A nanobody against a tetratricopeptide repeat protein

Our starting design is a nanobody of 116 residues, modelled against a largely helical surface of a tetratricopeptide repeat protein from Pseudomonadota.

The target sequence, possibly one domain of the protein: DNADIYNSRCWLRATTGTDLKGALEDCNNSLKLKPDEANTLDSRGLVNTKLGLYDKAVADYSAALKLKETAGALYGRGLAKRLGGDKEGGDIDIARAVKIDANVGKDYSSYGL

The starting nanobody: EVQLVESGGGQVETGGSLRLSCQASGSLSSLKFVAWFRQRPGKEREFVATIFIKSSSITYGSSVKGRFTISRDNAKSTVYLQMNSLKPEDTAVYYCYAFYSRRNSWGQGTQVTVSS

Modelled complex:
């Protein structure tokens, strides 16, 4: 399944910081094949955060959260909100994320955030 | 935390072969995927190959497709990169990378030098 391959490579590139432009293309290609995939939207949110495109990152994470509430997507949206200037909204998301999974912050540290 | 130790780097002539090993500190079954990256002199770290542990799905970077093969030995908790038809532009530090339980680990790297 090409969508799964694209999403996996997007995530690989996003978490390692190796070729964020290629990561964005991979996530976009995955979403063309499977538009409502929460995991891929989460991955694109991370790519957009690292690219400094915080409004787009918040939109991607929000779309992922409409499909499935996860600690990862909440924490990611929280970081993107804070970096984009909405520290209060970001802190609310982060607090919810940590309540779901106390280790989510460590996960994001391993991604370089 | 998973530790990764690369080995098998060295110097080889153009057209030669090397096999890199990446030994993980725990069972490969605890990992989602293992990948190889490389950093050529003066360049950013770039993707080489990955293997997804449960599905055995494999992806290669375009510059190495057809020349490099990624594989694994579950009993030894080891992932390999067989590098054939080596070229001087393959000279790099090669890094093993693993993703597991929403975290990742990098190895320390092993130098591969391909001489003319």
């Amino acid at each position: 399944d090409n969508a799964d391959i694209y999403n996996s490579r997007c995530w690989l590139r996003a978490t390692t910081g190796t070729d964020l432009k290629g990561a964005l293309e991979d996530c976009n290609n995955s979403l063309k094949l499977k538009p409502d995939e929460a995991n891929t939207l989460d991955s694109r949110g991370l790519v957009n955060t690292k690219l400094g495109l915080y409004d787009k990152a918040v939109a991607d994470y929000s779309a992922a959260l409409k499909l499935k509430e996860t600690a990862g997507a909440l924490y990611g949206r929280g970081l993107a909100k804070r970096l984009g200037g909405d520290k209060e909204g970001g802190d609310i998301d982060i607090a919810r994320a940590v309540k779901i999974d106390a280790n989510v912050g460590k996960d994001y540290s391993s991604y370089g955030l | 935390e998973v530790q990764l130790v690369e080995s098998g780097g060295g110097q080889v002539e153009t057209g030669g072969s090397l096999r890199l090993s990446c030994q993980a500190s725990g069972s490969l079954s605890s990992l989602k995927f293992v990948a190889w990256f490389r950093q050529r002199p003066g360049k950013e770290r770039e993707f080489v190959a990955t293997i997804f542990i449960k599905s055995s799905s494999i992806t290669y970077g375009s510059s190495v497709k057809g020349r490099f093969t990624i594989s694994r030995d579950n009993a030894k908790s080891t992932v390999y990169l067989q590098m054939n038809s080596l070229k001087p532009e393959d000279t790099a530090v090669y890094y093993c990378y693993a993703f597991y339980s929403r975290r990742n680990s990098w190895g320390q790297g092993t130098q591969v030098t391909v001489s003319s």

Residues are numbered sequentially along each chain, without an antibody numbering scheme. The binder's Phe33 in CDR1 and framework residues Phe37 and Phe47 gather around the target's Leu12. Binder Phe37 also reaches target Thr16 and Thr18, binder Trp106 rests on Thr16, and Phe52 in CDR2 meets target Ser8.

In the binder's CDR3, Tyr97 lies across target Leu12 and Thr16 and hydrogen-bonds to Thr15, while Phe99 leans on target Trp11. The loop continues with Arg102, Arg103 and Asn104, which make polar contacts with the target's Tyr111, Asp107 and Ser110, respectively.

All the structures and binding effects here come from computation, and only experiments could confirm them. We compare each candidate with the parent, meaning the best design so far.

We begin with binder Arg102 to Glu, and predicted binding is reduced. The arginine makes a backbone hydrogen bond with target Tyr111, whereas the glutamate version cannot be placed reliably. A backbone bond need not depend on the side chain, but reversing the charge near target Asp107 may be unfavorable.

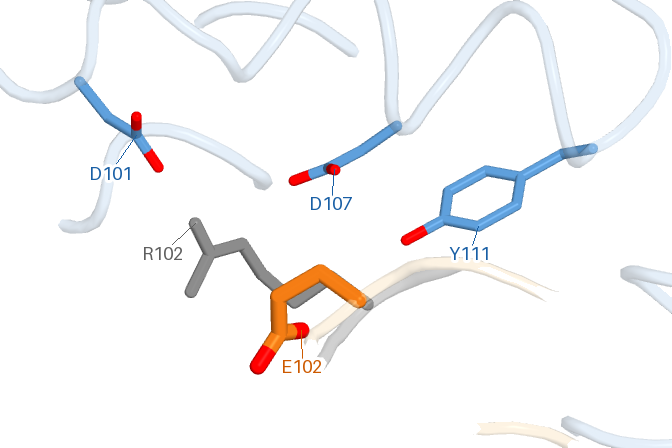
Arg102 to Glu, overlaid on the parent's pose near target Asp101, Asp107 and Tyr111, with the old side chain gray, the new one orange and target residues blue. In every panel, a dashed line is a polar contact in that particular model; a bond that most other predictions lack is treated as absent in the text.

Replacing binder Ser55 with Ala and Asn104 with Ile gives a candidate that comes out ahead in the prediction. Position 55, in CDR2, has no lasting contact before or after. Ile104 gives up the hydrogen bond to the backbone of target Ser110, but nestles against Thr15, Ser110 and Tyr111, and binder Ala35 now meets target Leu12. Broader nonpolar contact is a plausible explanation, although the replacements are not tested separately. Both go into the new parent.

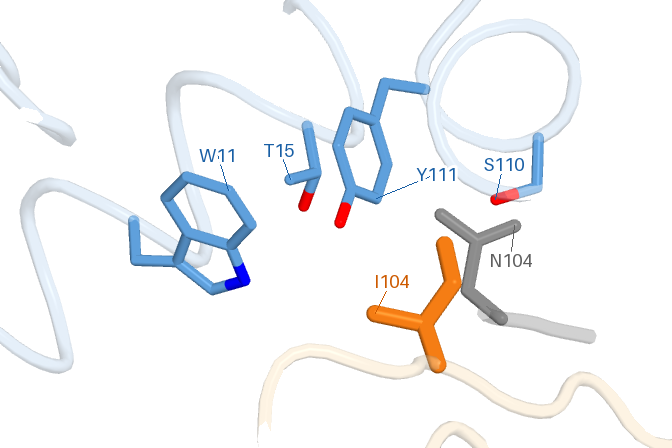
Asn104 to Ile, with target Trp11, Thr15, Ser110 and Tyr111.

With binder Phe52 to Leu, predicted affinity rises. The phenylalanine in this parent touches target Asp4 and Ser8, and leucine keeps these while adding Ile5. A branched aliphatic side chain may fit this end of the helix well in the present setting. We carry Leu52 forward.

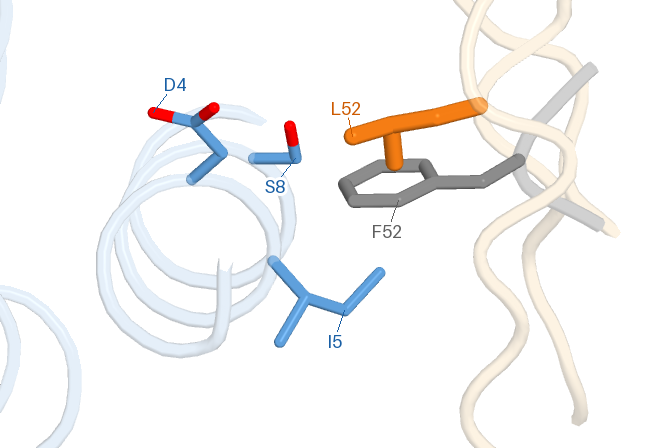
Phe52 to Leu, beside target Asp4, Ile5 and Ser8.

Binder Arg102 to Lys, together with Ile104 to Thr, is predicted to destabilize the complex. In the parent, Arg102 now forms a salt bridge with target Asp42 as well as its bond to Tyr111. Here the nanobody settles differently, and the lysine only rests against target Asn39. Thr104 loses target Thr15 and merely grazes Tyr111. Either replacement could be responsible, and we keep neither.

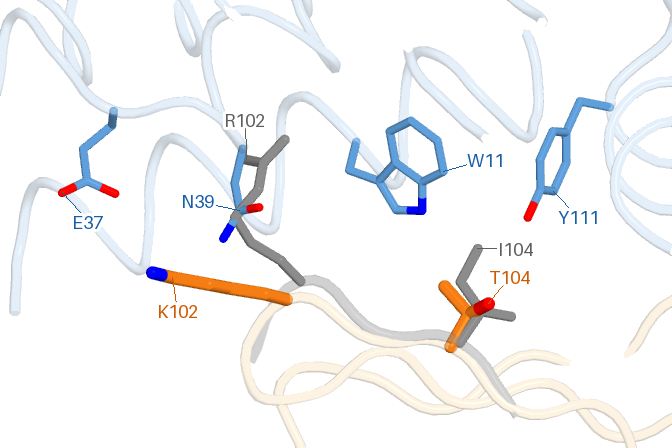
Arg102 to Lys and Ile104 to Thr, with the parent overlaid on the new pose near target Trp11, Glu37, Asn39 and Tyr111.

When binder Tyr97 to Gln accompanies Arg102 to Lys, predicted affinity falls sharply. No dependable binding position emerges. Glutamine can hydrogen-bond, but it lacks the ring that covers target Leu12 and Thr16. Since the previous lysine candidate still finds a position, suspicion falls on the loss of tyrosine.

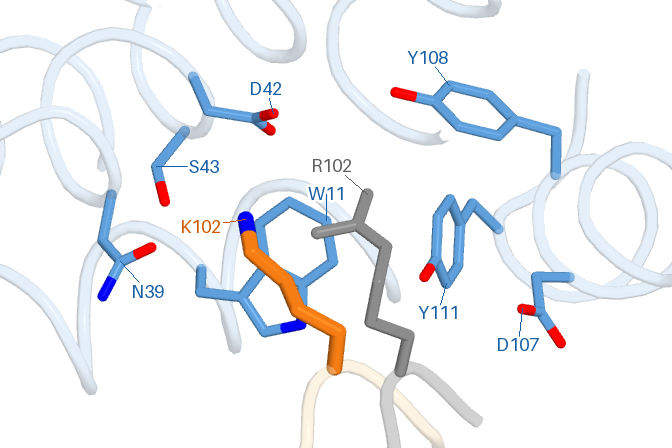
Arg102 to Lys, among target Trp11, Asn39, Asp42, Ser43, Asp107, Tyr108 and Tyr111.

In the binder's CDR2, Thr59 to Asp leaves predicted binding unchanged. Aspartate keeps the contact with target Ile5 and adds a salt bridge to Arg9. The attraction may only just repay the cost of stripping water from the charges. The parent keeps threonine.

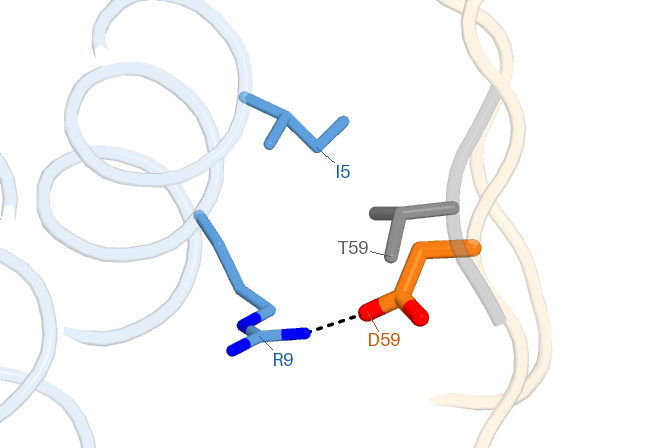
Thr59 to Asp, with target Ile5 and Arg9.

Binder Ser101 to Asn makes no appreciable difference to predicted affinity. Although the position lies in CDR3, neither small polar side chain has a persistent partner on the target, so there is probably little to gain or lose. Serine stays.

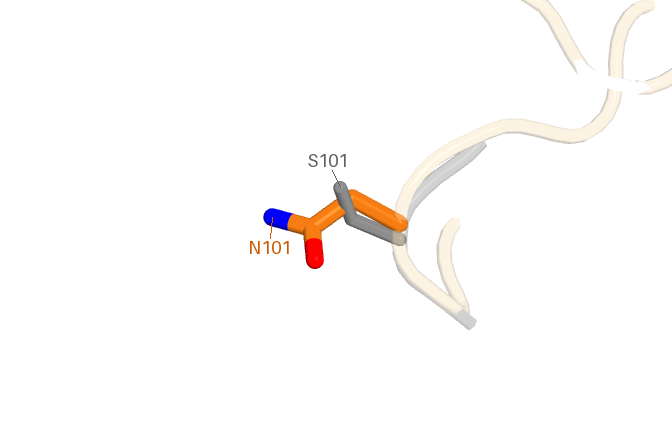
Ser101 to Asn, with no target residue near enough to draw.

The candidate with binder Arg102 to Gln comes out behind in the prediction. Glutamine only brushes target Asn39, and both the salt bridge to Asp42 and the backbone bond to Tyr111 disappear. This replacement is made alone, and it suggests that the site wants a positive charge as well as polarity.

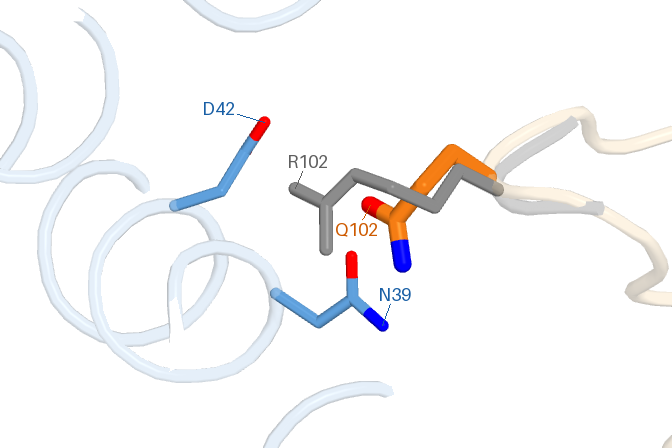
Arg102 to Gln, with the parent overlaid on the new pose beside target Asn39 and Asp42.

For binder Phe99 to Ile, predicted binding is about the same. Isoleucine keeps target Trp11 and adds Leu12, while binder Arg102 gains hydrogen bonds to target Asn39 and Ser43. However, binder Phe33, Phe47 and Leu52 lose touch with target Trp11, Leu12 and Ser8, respectively. The gains and losses seem to cancel, and we retain Phe99.

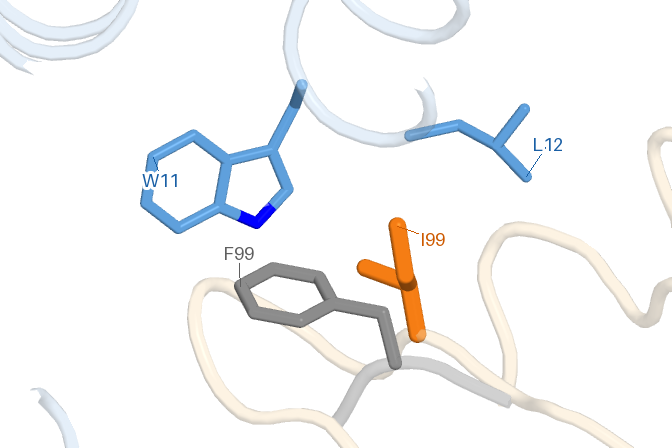
Phe99 to Ile, against target Trp11 and Leu12.

Combining binder Tyr97 to Met with Ile104 to Ser greatly reduces predicted binding. The model no longer settles on a credible complex. Methionine cannot reproduce the tyrosine hydroxyl's bond to target Thr15, and serine offers little of isoleucine's surface to Thr15 and Tyr111. Both replacements may therefore undermine the same patch.

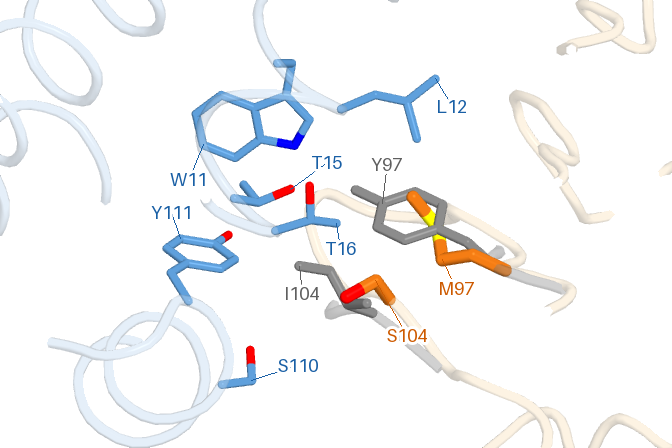
Tyr97 to Met and Ile104 to Ser, with target Trp11, Leu12, Thr15, Thr16, Ser110 and Tyr111.

Binder Ala35 to Tyr with Arg102 to Leu comes out far behind in the prediction. The placement again becomes uncertain. Ala35, in CDR1, lightly contacts target Leu12, where a large ring might crowd its neighbors, and leucine has no charge to offer target Asp42. We cannot divide the effect between them.

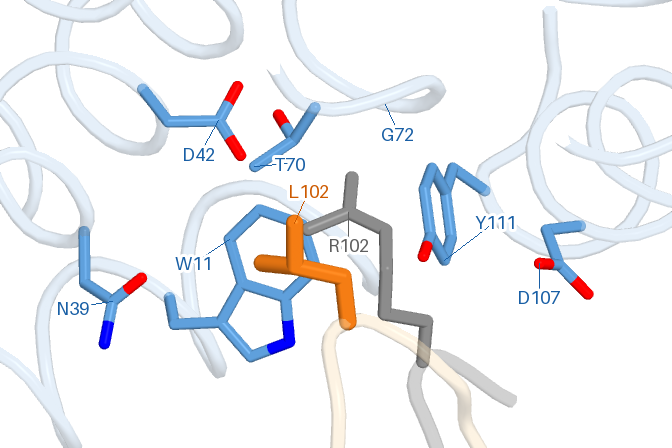
Arg102 to Leu, near target Trp11, Asn39, Asp42, Thr70, Gly72, Asp107 and Tyr111.

Next are binder Tyr97 to Lys and Arg103 to Trp, which are predicted to destabilize the complex severely. There is no trustworthy arrangement to inspect. Chemically, lysine brings a charge to the ring's place over target Leu12 and Thr16, while tryptophan cannot keep the salt bridge to target Asp107. Either could be costly.

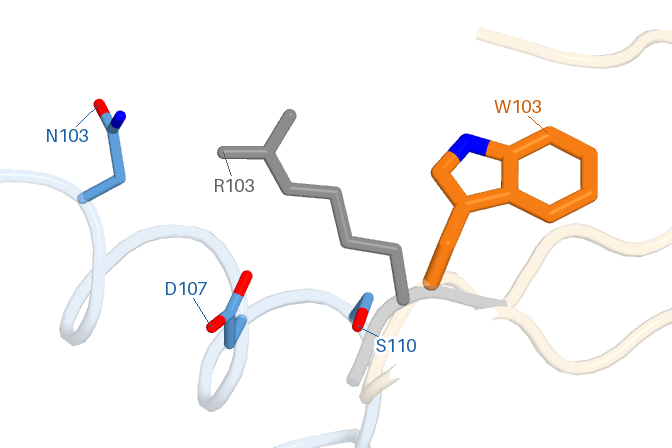
Arg103 to Trp, overlaid on the parent's pose near target Asn103, Asp107 and Ser110.

Pair binder Tyr97 to Lys with Ser101 to Asn, and predicted affinity drops steeply. This candidate also lacks a well-defined position. Because Asn101 alone is neutral in the same parent, the evidence points to position 97. Gln, Met and Lys there all accompany large losses, suggesting that both the ring over target Leu12 and the hydroxyl beside Thr15 matter.

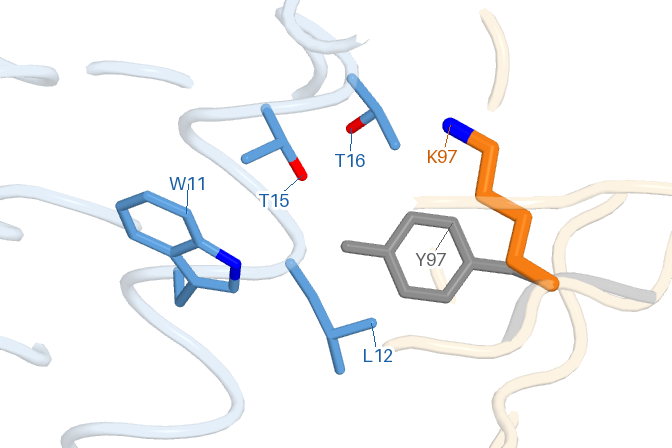
Tyr97 to Lys, overlaid on the parent's pose by target Trp11, Leu12, Thr15 and Thr16.

With binder Arg103 to Tyr and Ile104 to Val, predicted binding is reduced. The nanobody moves on the target, and Tyr103 finds no lasting partner to replace the salt bridge with Asp107. The shorter Val104 loses target Thr15 and only skims Trp11, Asp107 and Tyr111. Lost charge and lost bulk may both contribute, and the parent stands.

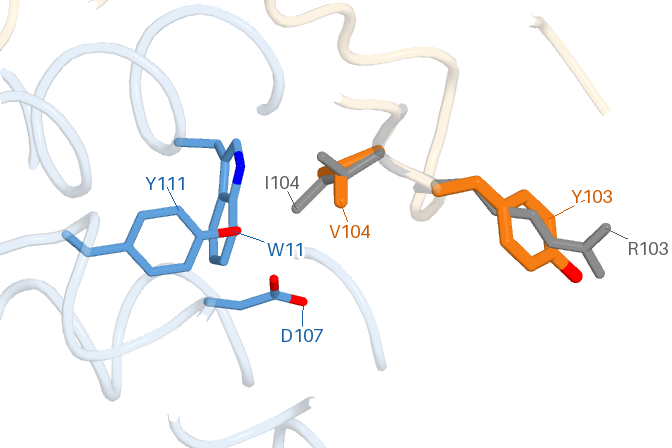
Arg103 to Tyr and Ile104 to Val, with the parent overlaid on the new pose near target Trp11, Asp107 and Tyr111.

Back in the binder's CDR2, Ser57 to Pro plus Thr59 to Asp comes out level in the prediction. Ser57 has only faint contact with target Asp1 and Ile5, whereas proline sits more firmly on Ile5. Asp59 again pairs with target Arg9. These added contacts bring no evident benefit, so neither replacement is adopted.

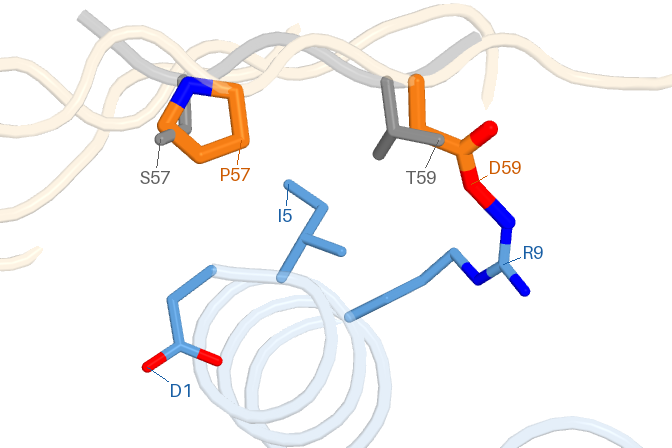
Ser57 to Pro and Thr59 to Asp, with target Asp1, Ile5 and Arg9.

Now take binder Phe33 to Leu, where predicted binding is greatly improved. Leucine keeps target Ser8 and Leu12 but gives up the ring's contact with Trp11. Around it, binder Lys32 gains a salt bridge to target Asp4, binder Phe99 reaches Ser8, and binder Arg102 gains a backbone hydrogen bond with Trp11. The smaller side chain may let the surrounding loops seat more closely. This candidate becomes the parent.

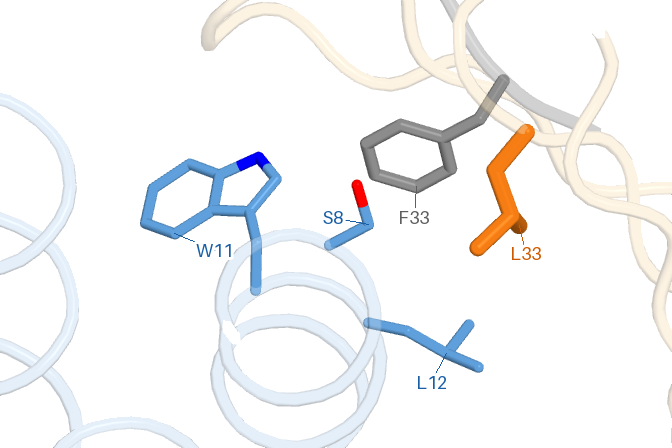
Phe33 to Leu, with target Ser8, Trp11 and Leu12.

Binder Arg102 to Tyr with Ile104 to Thr brings a large fall in predicted affinity. In this parent, Arg102 links target Trp11, Asn39, Asp42, Ser43 and Tyr111. Tyrosine keeps only a backbone bond with Asn39 and lies against target Lys68. Thr104 loses target Thr15 and Ser110, leaving glancing contacts with Trp11, Asp107 and Tyr111.

The disturbance spreads, as binder Lys32, Phe37 and Phe99 let go of target Asp4, Thr18 and Ser8, respectively. The two CDR3 positions appear to help hold the wider interface in place, and we leave them as they are.

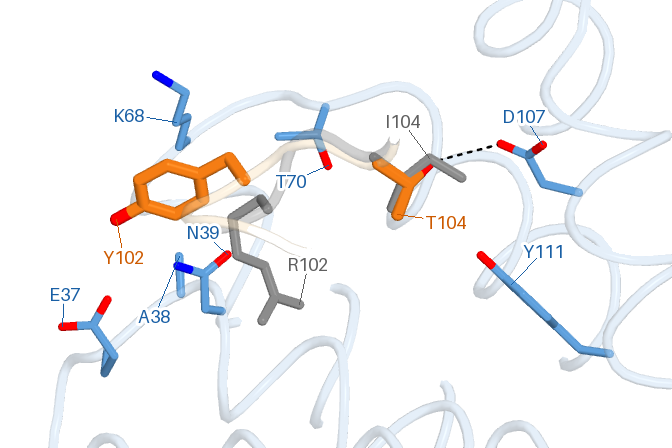
Arg102 to Tyr and Ile104 to Thr, with the parent overlaid on the new pose near target Glu37, Ala38, Asn39, Lys68, Thr70, Asp107 and Tyr111.

Binder Leu52 to Phe together with Arg102 to Lys is predicted to stabilize the complex. Phe52 keeps target Ile5 and Ser8 and extends to Arg9. Lys102 preserves the arginine's network, including the salt bridge to target Asp42, and adds a further hydrogen bond to Asn39. Both are kept, though neither can take the credit alone. Earlier, leucine leads at 52 and the Lys102 candidates trail, so context seems to matter: Leu33 is now present, and Tyr97 and Ile104 are intact.

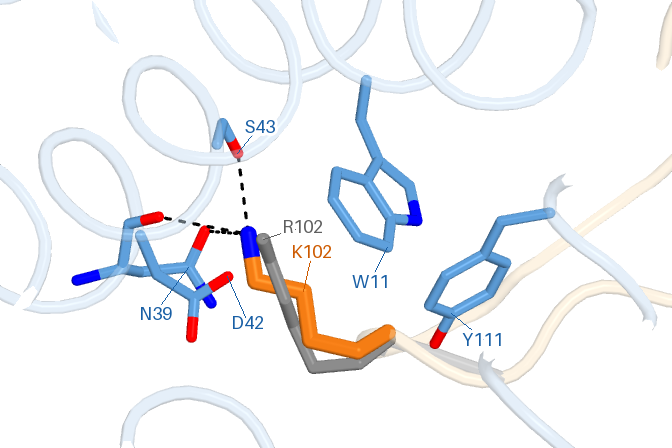
Arg102 to Lys, with target Trp11, Asn39, Asp42, Ser43 and Tyr111.

That candidate is the best overall, far ahead of the start in predicted binding and with a confidently modelled interface. It carries Phe33 to Leu, Ser55 to Ala, Arg102 to Lys and Asn104 to Ile, with position 52 back at phenylalanine.

Its sequence: EVQLVESGGGQVETGGSLRLSCQASGSLSSLKLVAWFRQRPGKEREFVATIFIKASSITYGSSVKGRFTISRDNAKSTVYLQMNSLKPEDTAVYYCYAFYSKRISWGQGTQVTVSS

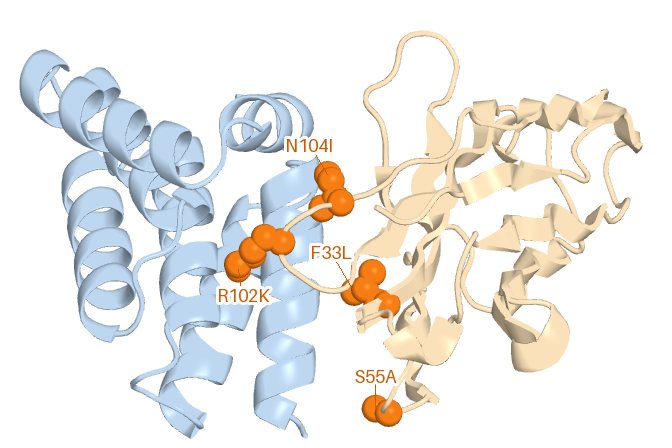
The whole final complex, with the target pale blue, the binder pale orange and side chains that differ from the start as orange spheres.

So what does this target want? The predictions favor a fitted, largely nonpolar surface over its Ser8, Trp11, Leu12, Thr15 and Thr16. On the binder, that means tyrosine at 97 for its ring and hydroxyl, leucine in preference to phenylalanine at 33, and Phe37 and Trp106 alongside. Phe or Ile serves at 99, and the choice of Phe or Leu at 52 seems to depend on the rest of the design. Isoleucine suits 104, spanning target Thr15, Ser110 and Tyr111.

Around that core, the predictions favor positive binder side chains facing acidic target residues: Lys or Arg at 102 for Asp42, Arg103 for Asp101 and Asp107, and Lys32 for Asp4. The replacements tried at 57, 59 and 101 offer no computed gain. They argue against an acidic or uncharged residue at 102 and against losing Tyr97. With less certainty, since these changes come only in pairs, they also discourage shrinking 104, enlarging 35 or removing the charge at 103.